# Reading a minibinder interface on an HxlR-type helix-turn-helix protein

The starting design is an 85-residue minibinder that sits against a bacterial HTH hxlR-type domain-containing protein. Its helix 2 lies against the target's helical residues H57, K58 and T61. Helix 3 crosses the target's strands at R75, H84 and V85 and reaches R44, F45 and R50, while aromatic residues from helices 1 and 3 gather around the target's I81–P82–P83 loop.

Target sequence: MSDVDYVNQVDLAQTGFGYTMKLIGGKYKLLILYALALNEKPVRFNMLERQLGNVTHKTLTNSLQELAHAGLVKRTAYSEIPPHVDYQLTDQGRSLLPVMDTICRWGELQLNQQTC

Starting binder sequence: PSKEFEEYVDFMLNKMKKYYPDKEVPEDLALKAIRDAVNKKEDLLELLVENKESGLYDQIAFDLQADVYDYIFEEYPEVKEILQN

Here is the predicted structure of the unmutated complex.
């Protein structure tokens, strides 16, 4: 009997973990959410780019669009002269703060254990 | 530079003149600031062109224009001073 017979025992995509990974998975989405959480005021695109570093403008734009579609980020466009746009967490986006704080604390513990 | 790059630079210069009809930014300074900003945002311009036929075009166009002005006002304070005073 081959290992193929066991491939259908767990469908992780149908779990709450799988759902969450669809919303916030990937390299930049959690970093974007955390950067927005650290700022008390709505954040302009160029500021996010600077805080994230090596992100392309295409990737940042696409990530923000997907986060807005998921209801986690609010994009506000201001029809003033000159025009501007900023981004902030929605209430649903802010509900991820305890998760993001836990990720951050775990990472900080690992970094401190590697000093020396 | 691409044809789309030069067309967008011209578009932004004309928009600046429309937004600020009573302000006298030297044209060579305005072009220098706009070209620098658009060069830094060239991947967004490429994204705009790629989405010409998509429902995202208007959003990308608005965002690119806003980002260009944010860059210009940060990096060319002399332009900002002329336009806002």
């Amino acid at each position: 009997m081959s290992d193929v017979d066991y491939v259908n025992q767990v469908d992780l995509a149908q779990t709450g973990f799988g759902y969450t990974m669809k919303l916030i998975g990937g390299k930049y989405k959690l970093l974007i959410l955390y950067a927005l959480a650290l700022n008390e005021k709505p954040v302009r695109f160029n500021m996010l780019e600077r805080q994230l570093g090596n992100v392309t403008h295409k990737t940042l734009t696409n990530s923000l669009q997907e986060l807005a579609h998921a209801g986690l980020v609010k994009r506000t466009a201001y029809s003033e002269i000159p025009p501007h746009v900023d981004y902030q967490l929605t209430d649903q986006g802010r509900s991820l703060l305890p998760v993001m704080d836990t990720i951050c604390r775990w990472g900080e513990l690992q970094l401190n254990q590697q000093t020396c | 530079p691409s044809k789309e790059f030069e067309e967008y630079v011209d578009f932004m210069l004309n928009k600046m003149k429309k937004y600020y009809p009573d302000k006298e930014v030297p044209e060579d300074l305005a072009l220098k600031a706009i070209r620098d900003a658009v060069n830094k945002k060239e991947d967004l311009l490429e994204l705009l062109v790629e989405n010409k036929e998509s429902g995202l075009y208007d959003q990308i166009a608005f965002d690119l224009q806003a980002d260009v002005y944010d860059y210009i006002f940060e990096e060319y304070p002399e332009v900002k001073e002329i336009l806002q005073n």

The structures and binding outcomes here are all computed predictions, with no affinity measurements behind them. Every replacement is on the binder, and each design is compared with the baseline, meaning the best design so far.

## 1. Y69→W

Y69, on helix 3, rests against the target's P82. Tryptophan here is predicted to strengthen binding, and this design becomes the baseline.

W69 covers both P82 and P83, so the larger ring probably buries more of the proline surface. Elsewhere, binder Y19 gains contact with P82, Y20 eases away from target I81, and both the K40 backbone and K41 form hydrogen bonds to target H57.

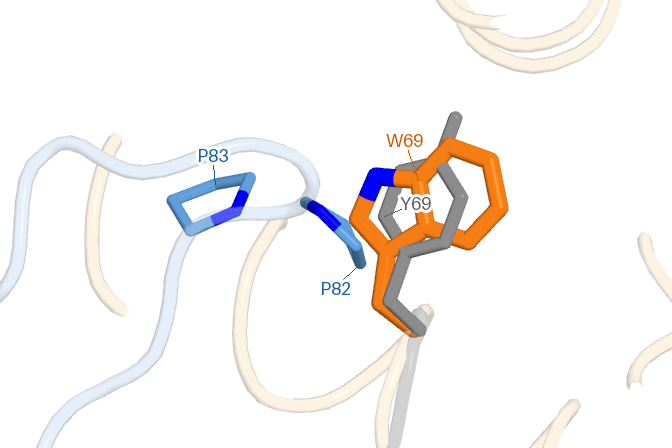
Y69→W beside target P82 and P83, with the old side chain gray, the new one orange and target residues blue. These views use one predicted model apiece and draw its polar contacts as dashes; the description keeps to bonds found in a majority of the models.

## 2. Y19→V

Y19, on helix 1, spans the target's I81, P82 and P83. The replacement is predicted to weaken binding sharply. Valine reaches only I81, which suggests that a short branched side chain cannot cover this loop as a ring does.

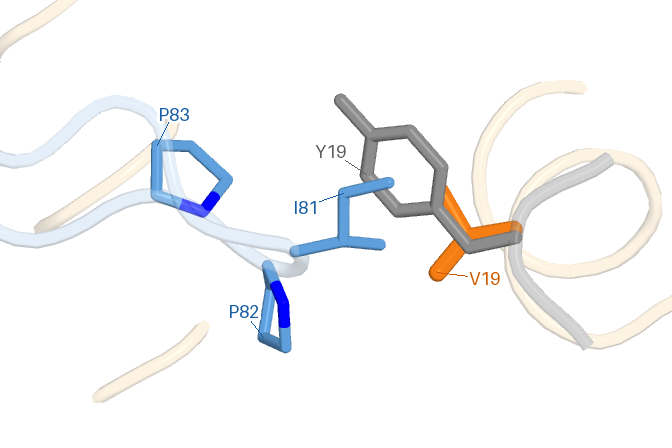
Y19→V with target I81, P82 and P83.

## 3. E74→K

On helix 3, E74 forms a salt bridge with target R50. Reversing the charge is predicted to weaken binding. Lysine puts a positive charge near the arginine, and trading attraction for repulsion is the likely cost.

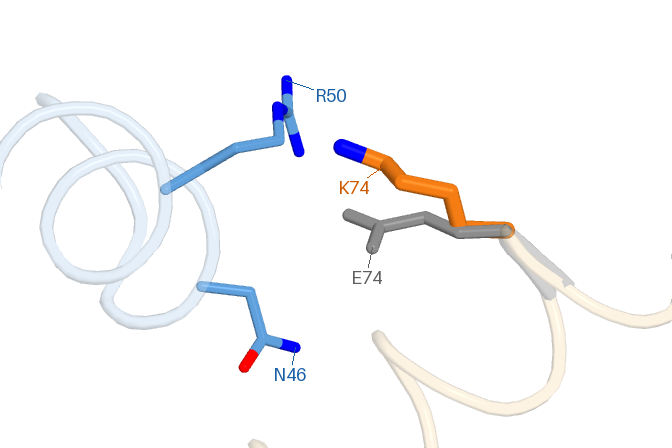
E74→K near target N46 and R50.

## 4. Y19→F

This replacement removes the hydroxyl from the tyrosine lying across target I81, P82 and P83. Predicted binding is about the same, and Y19 stays. Phenylalanine keeps all three contacts, so the ring appears to matter more than its hydroxyl.

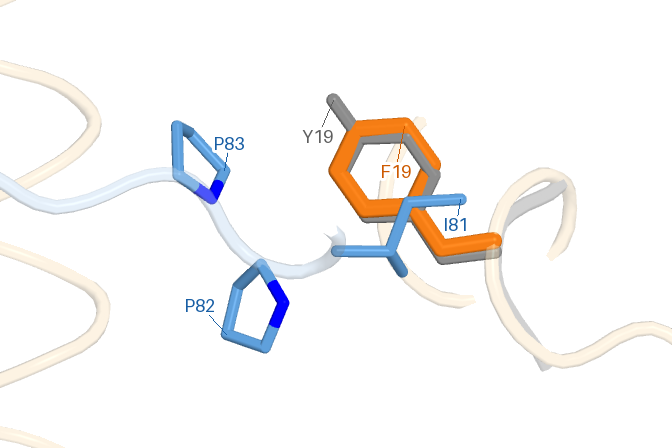
Y19→F against target I81, P82 and P83.

## 5. A66→H

A66, on helix 3, tucks its methyl group against target H84. Histidine is predicted to weaken binding greatly. The model gives no reliable bound arrangement, so there are no new contacts to interpret. A bulky ring may simply not fit here.

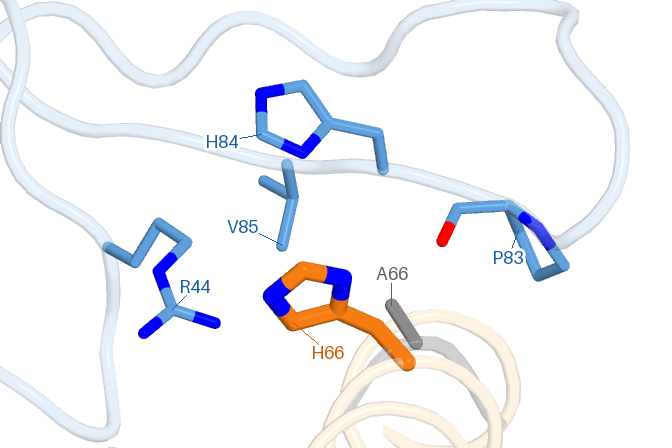
A66→H with target R44, P83, H84 and V85.

## 6. A66→T

The same alanine beside target H84 now becomes threonine. This too is predicted to weaken binding by a large margin. T66 touches target P83 as well as H84, so lost contact does not explain the result. Branching next to the backbone may be awkward in this space, and threonine is also less suited to a helix than alanine.

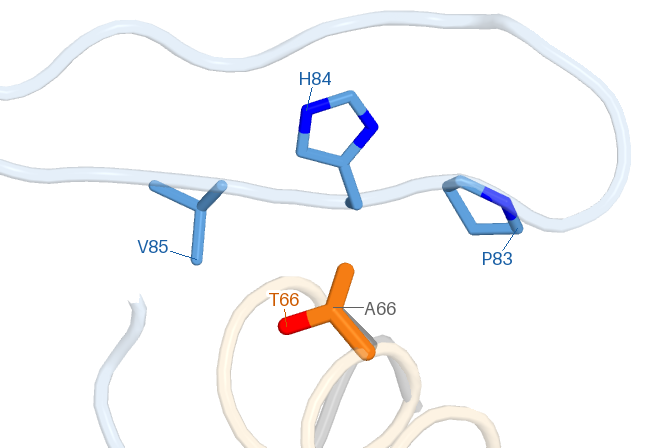
A66→T beside target P83, H84 and V85.

## 7. K40→T

K40, on helix 2, hydrogen-bonds to target H57 through its backbone. Threonine leaves predicted binding essentially unchanged and is not carried forward. T40 has no persistent target contact, suggesting that this backbone bond contributes little.

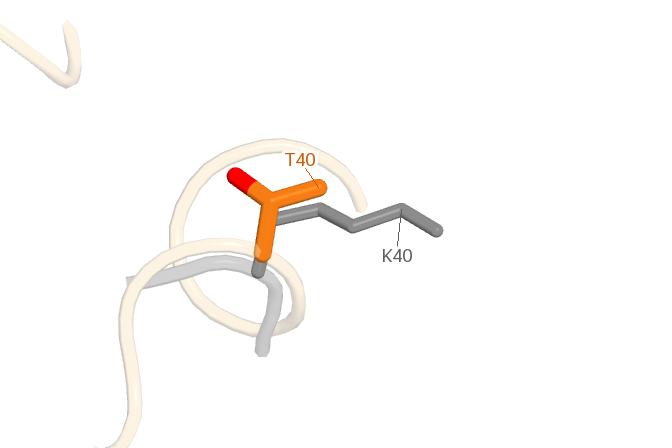
K40→T, with no target residue near enough to be drawn.

## 8. E50→D

E50, on helix 2, pairs with target K58 in a salt bridge. Shortening the acid has little predicted effect, and the baseline stands. D50 no longer holds a steady contact, so the bridge seems dispensable.

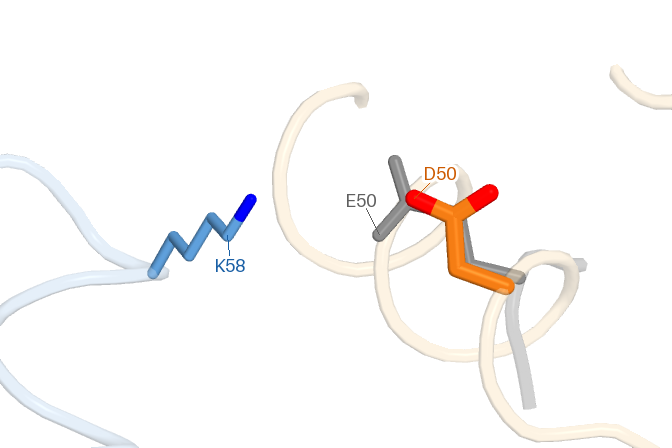
E50→D near target K58.

## 9. E50→Y

Here the glutamate paired with target K58 gives way to an uncharged aromatic. Again binding is predicted to stay about level, and E50 remains. Tyrosine finds no lasting partner, which supports the idea that this position adds little to the interface.

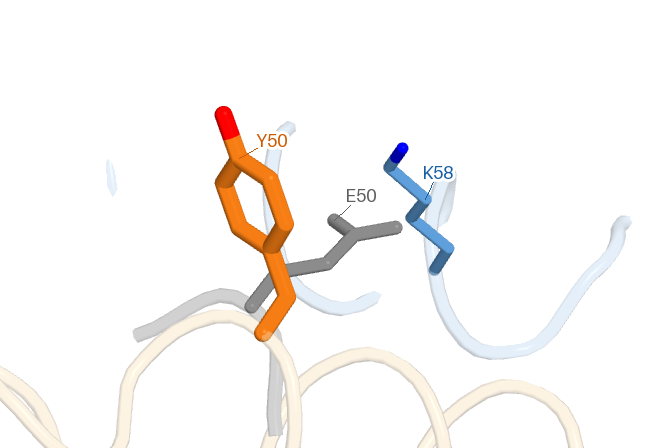
E50→Y near target K58.

## 10. Y20→V

Y20 sits in a binder loop and only grazes target I81 and P82. Valine is predicted to weaken binding severely.

V20 makes no stable target contact, binder Y19 loses target P83, and the K40 backbone bond to target H57 disappears. The tyrosine's own light contact hardly explains so large a drop. It may help position Y19 or support the binder's local structure.

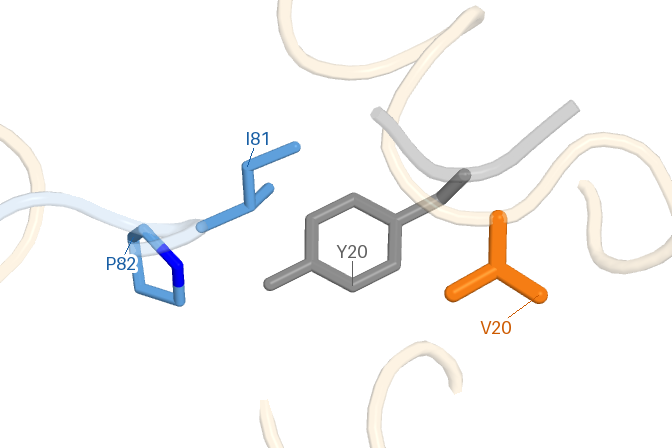
Y20→V with target I81 and P82.

## 11. D43→L

D43, on helix 2, lies against target H57 and hydrogen-bonds to its side chain and to the backbone of H57 and K58. Leucine is predicted to weaken binding.

L43 does not engage the target. Binder K40 and K41 also lose their hydrogen bonds to H57, and L47 loses contact with K58. The aspartate probably anchors helix 2 by accepting bonds from backbone NH groups at the start of a target helix, which a hydrocarbon cannot do.

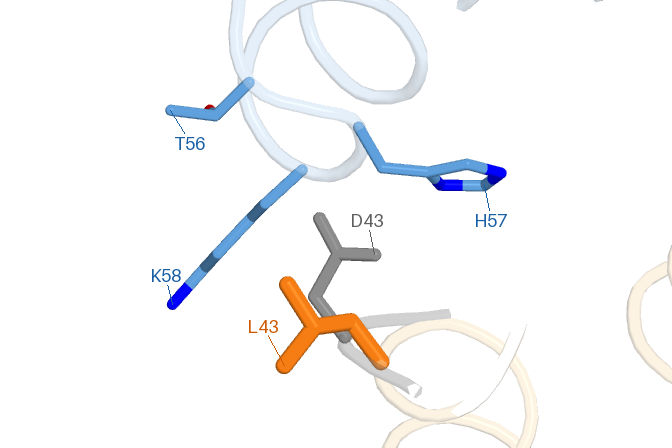
D43→L beside target T56, H57 and K58.

## 12. D63→E

D63, on helix 3, makes a salt bridge with target R75. Lengthening it by one carbon is predicted to weaken binding. E63 keeps the bridge and adds a hydrogen bond to target Y87, so the contacts do not account for the loss. The longer, more flexible chain may cost more to hold in place.

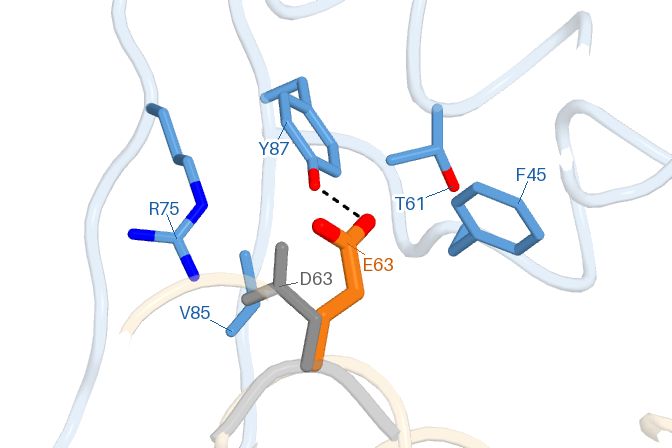
D63→E among target F45, T61, R75, V85 and Y87.

## 13. Y19→W

The tyrosine over target I81, P82 and P83 is exchanged for a larger aromatic. The prediction shows no real change in binding, so Y19 is kept. W19 touches the same three residues, and binder Y20 regains contact with I81. With tyrosine, phenylalanine and tryptophan comparable and valine far behind, this position seems to need a ring without being fussy about which.

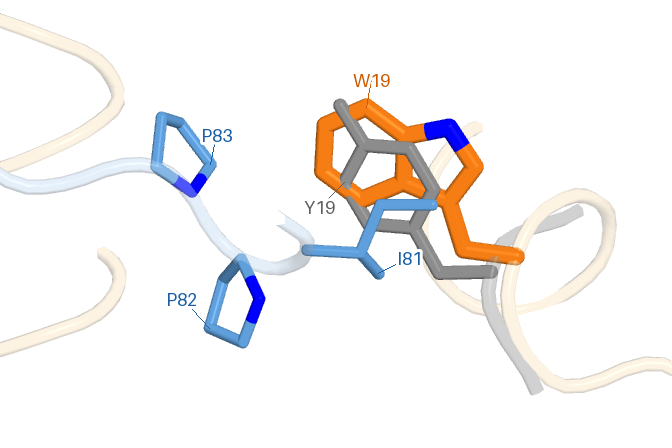
Y19→W over target I81, P82 and P83.

## 14. Q59→F

Q59, on helix 3, leans against target R75. Phenylalanine is predicted to weaken binding. F59 contacts the target's Q65 as well as R75, and binder D63 gains a hydrogen bond to target Y87, but binder F62 loses target V85. The new ring may disturb neighboring packing that is worth more than what it adds.

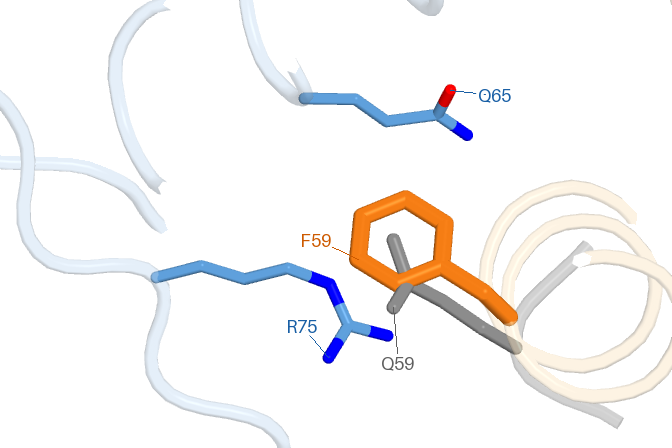
Q59→F with target Q65 and R75.

## 15. Q65→E

The binder's own Q65, on helix 3, touches target P83. Binding is predicted to hold steady with glutamate, and the baseline is unchanged. The similarly shaped E65 keeps the proline contact. Binder K40 and K41 lose their hydrogen bonds to target H57, and D43 loses its bond to the target K58 backbone, apparently at little net cost.

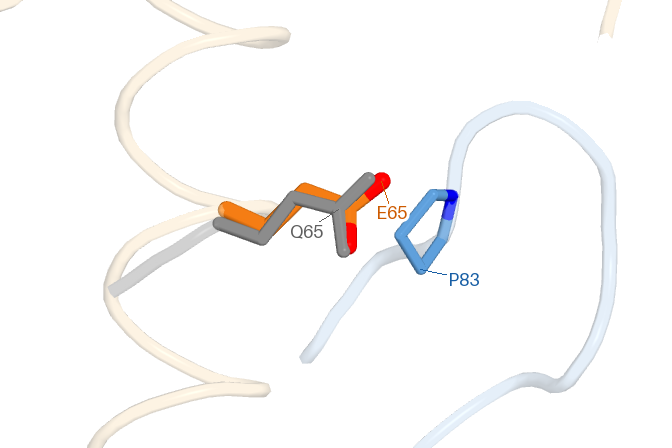
Q65→E beside target P83.

## 16. K41→F

In the baseline, K41 on helix 2 hydrogen-bonds to target N46 and H57, rests against H57 and forms a salt bridge with target E49. Phenylalanine is predicted to strengthen binding, and F41 joins W69 in the new baseline.

The ring packs against target F45 and H57, while binder K40 takes over the bridge to E49 and also contacts H57. The gain plausibly comes from adding aromatic packing while a neighbor preserves the charge pair.

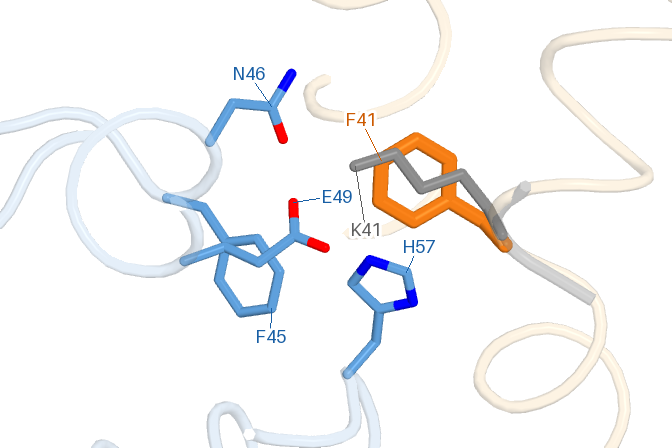
K41→F among target F45, N46, E49 and H57.

## 17. D63→I

The aspartate bridging to target R75 now becomes a branched hydrocarbon. The design is predicted to weaken binding drastically.

I63 still touches R75 but cannot pair with its charge. Binder Q59 gains a hydrogen bond to R75 and D43 gains contact with target K58, while Y19 loses target P82. Taken with the glutamate result, this suggests that position 63 needs both a negative charge and a short reach.

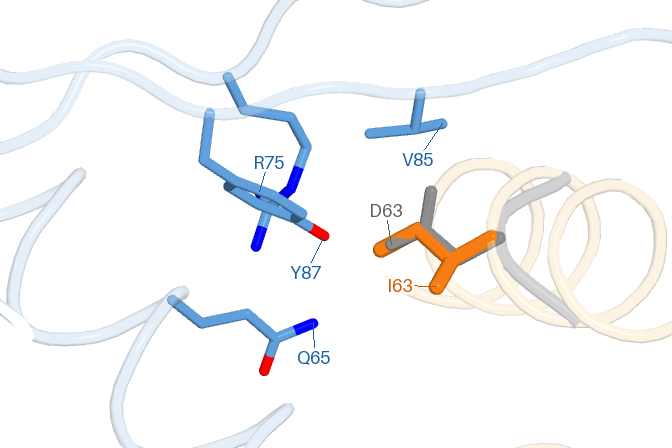
D63→I with target Q65, R75, V85 and Y87.

## 18. D67→I

D67, on helix 3, sits against target F45. Isoleucine is predicted to strengthen binding and is carried forward with F41 and W69.

I67 keeps the F45 contact, and its backbone hydrogen-bonds to target N46, although binder F41 no longer touches F45. A hydrocarbon is probably a better neighbor for that ring than a carboxylate, which is costly to shield from water without a charged partner.

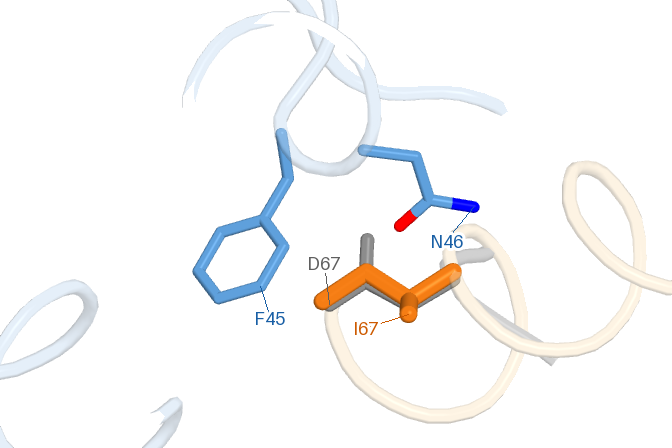
D67→I beside target F45 and N46.

## 19. A66→D

The alanine against target H84 is replaced by a short acid. Predicted binding stays about where it was, so A66 remains.

D66 forms a salt bridge with target R44, touches H84 and V85, and hydrogen-bonds to the V85 backbone. Binder D70 also gains a bond to target N46. On helix 2, however, K40 loses its bridge to target E49, and D43 loses its bonds to the backbone of target H57 and K58. These changes may cancel out. Unlike histidine or threonine, aspartate seems to pay for its extra size with well-matched polar contacts.

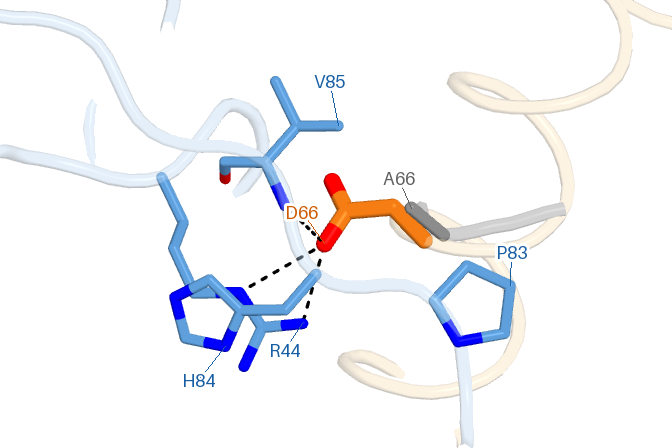
A66→D with target R44, P83, H84 and V85.

## The best design and what the target wants

Design 18 is the best overall. It carries K41→F, D67→I and Y69→W, and is predicted to bind far more strongly than the start, with a confidently modelled interface.

Final binder sequence: PSKEFEEYVDFMLNKMKKYYPDKEVPEDLALKAIRDAVNKFEDLLELLVENKESGLYDQIAFDLQAIVWDYIFEEYPEVKEILQN

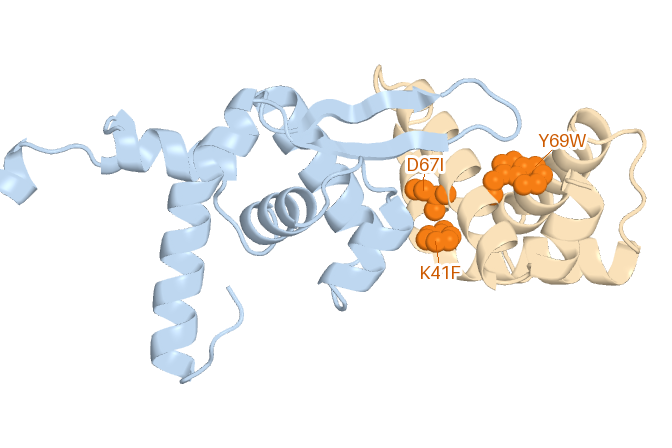
The final complex, with the target pale blue, the binder pale orange and the side chains changed by K41→F, D67→I and Y69→W as orange spheres.

The predictions favor broad aromatic cover of the target's I81–P82–P83 loop, with tryptophan at binder position 69, an aromatic at 19 and tyrosine retained at 20. Around target F45 and H57, they favor nonpolar side chains, namely isoleucine at 67 and phenylalanine at 41.

They also favor three acids on the binder: D43 for the target backbone at H57 and K58, D63 for target R75, and E74 for target R50. Binder position 66 suits alanine and tolerates aspartate. Positions 40, 50 and 65 accept the replacements tried, though position 40 is tested only before it takes over the bridge to target E49.

The choices predicted to cost binding are valine at 19 or 20, histidine or threonine at 66, phenylalanine at 59, a hydrocarbon at 43 or 63, a longer acid at 63 and a positive charge at 74.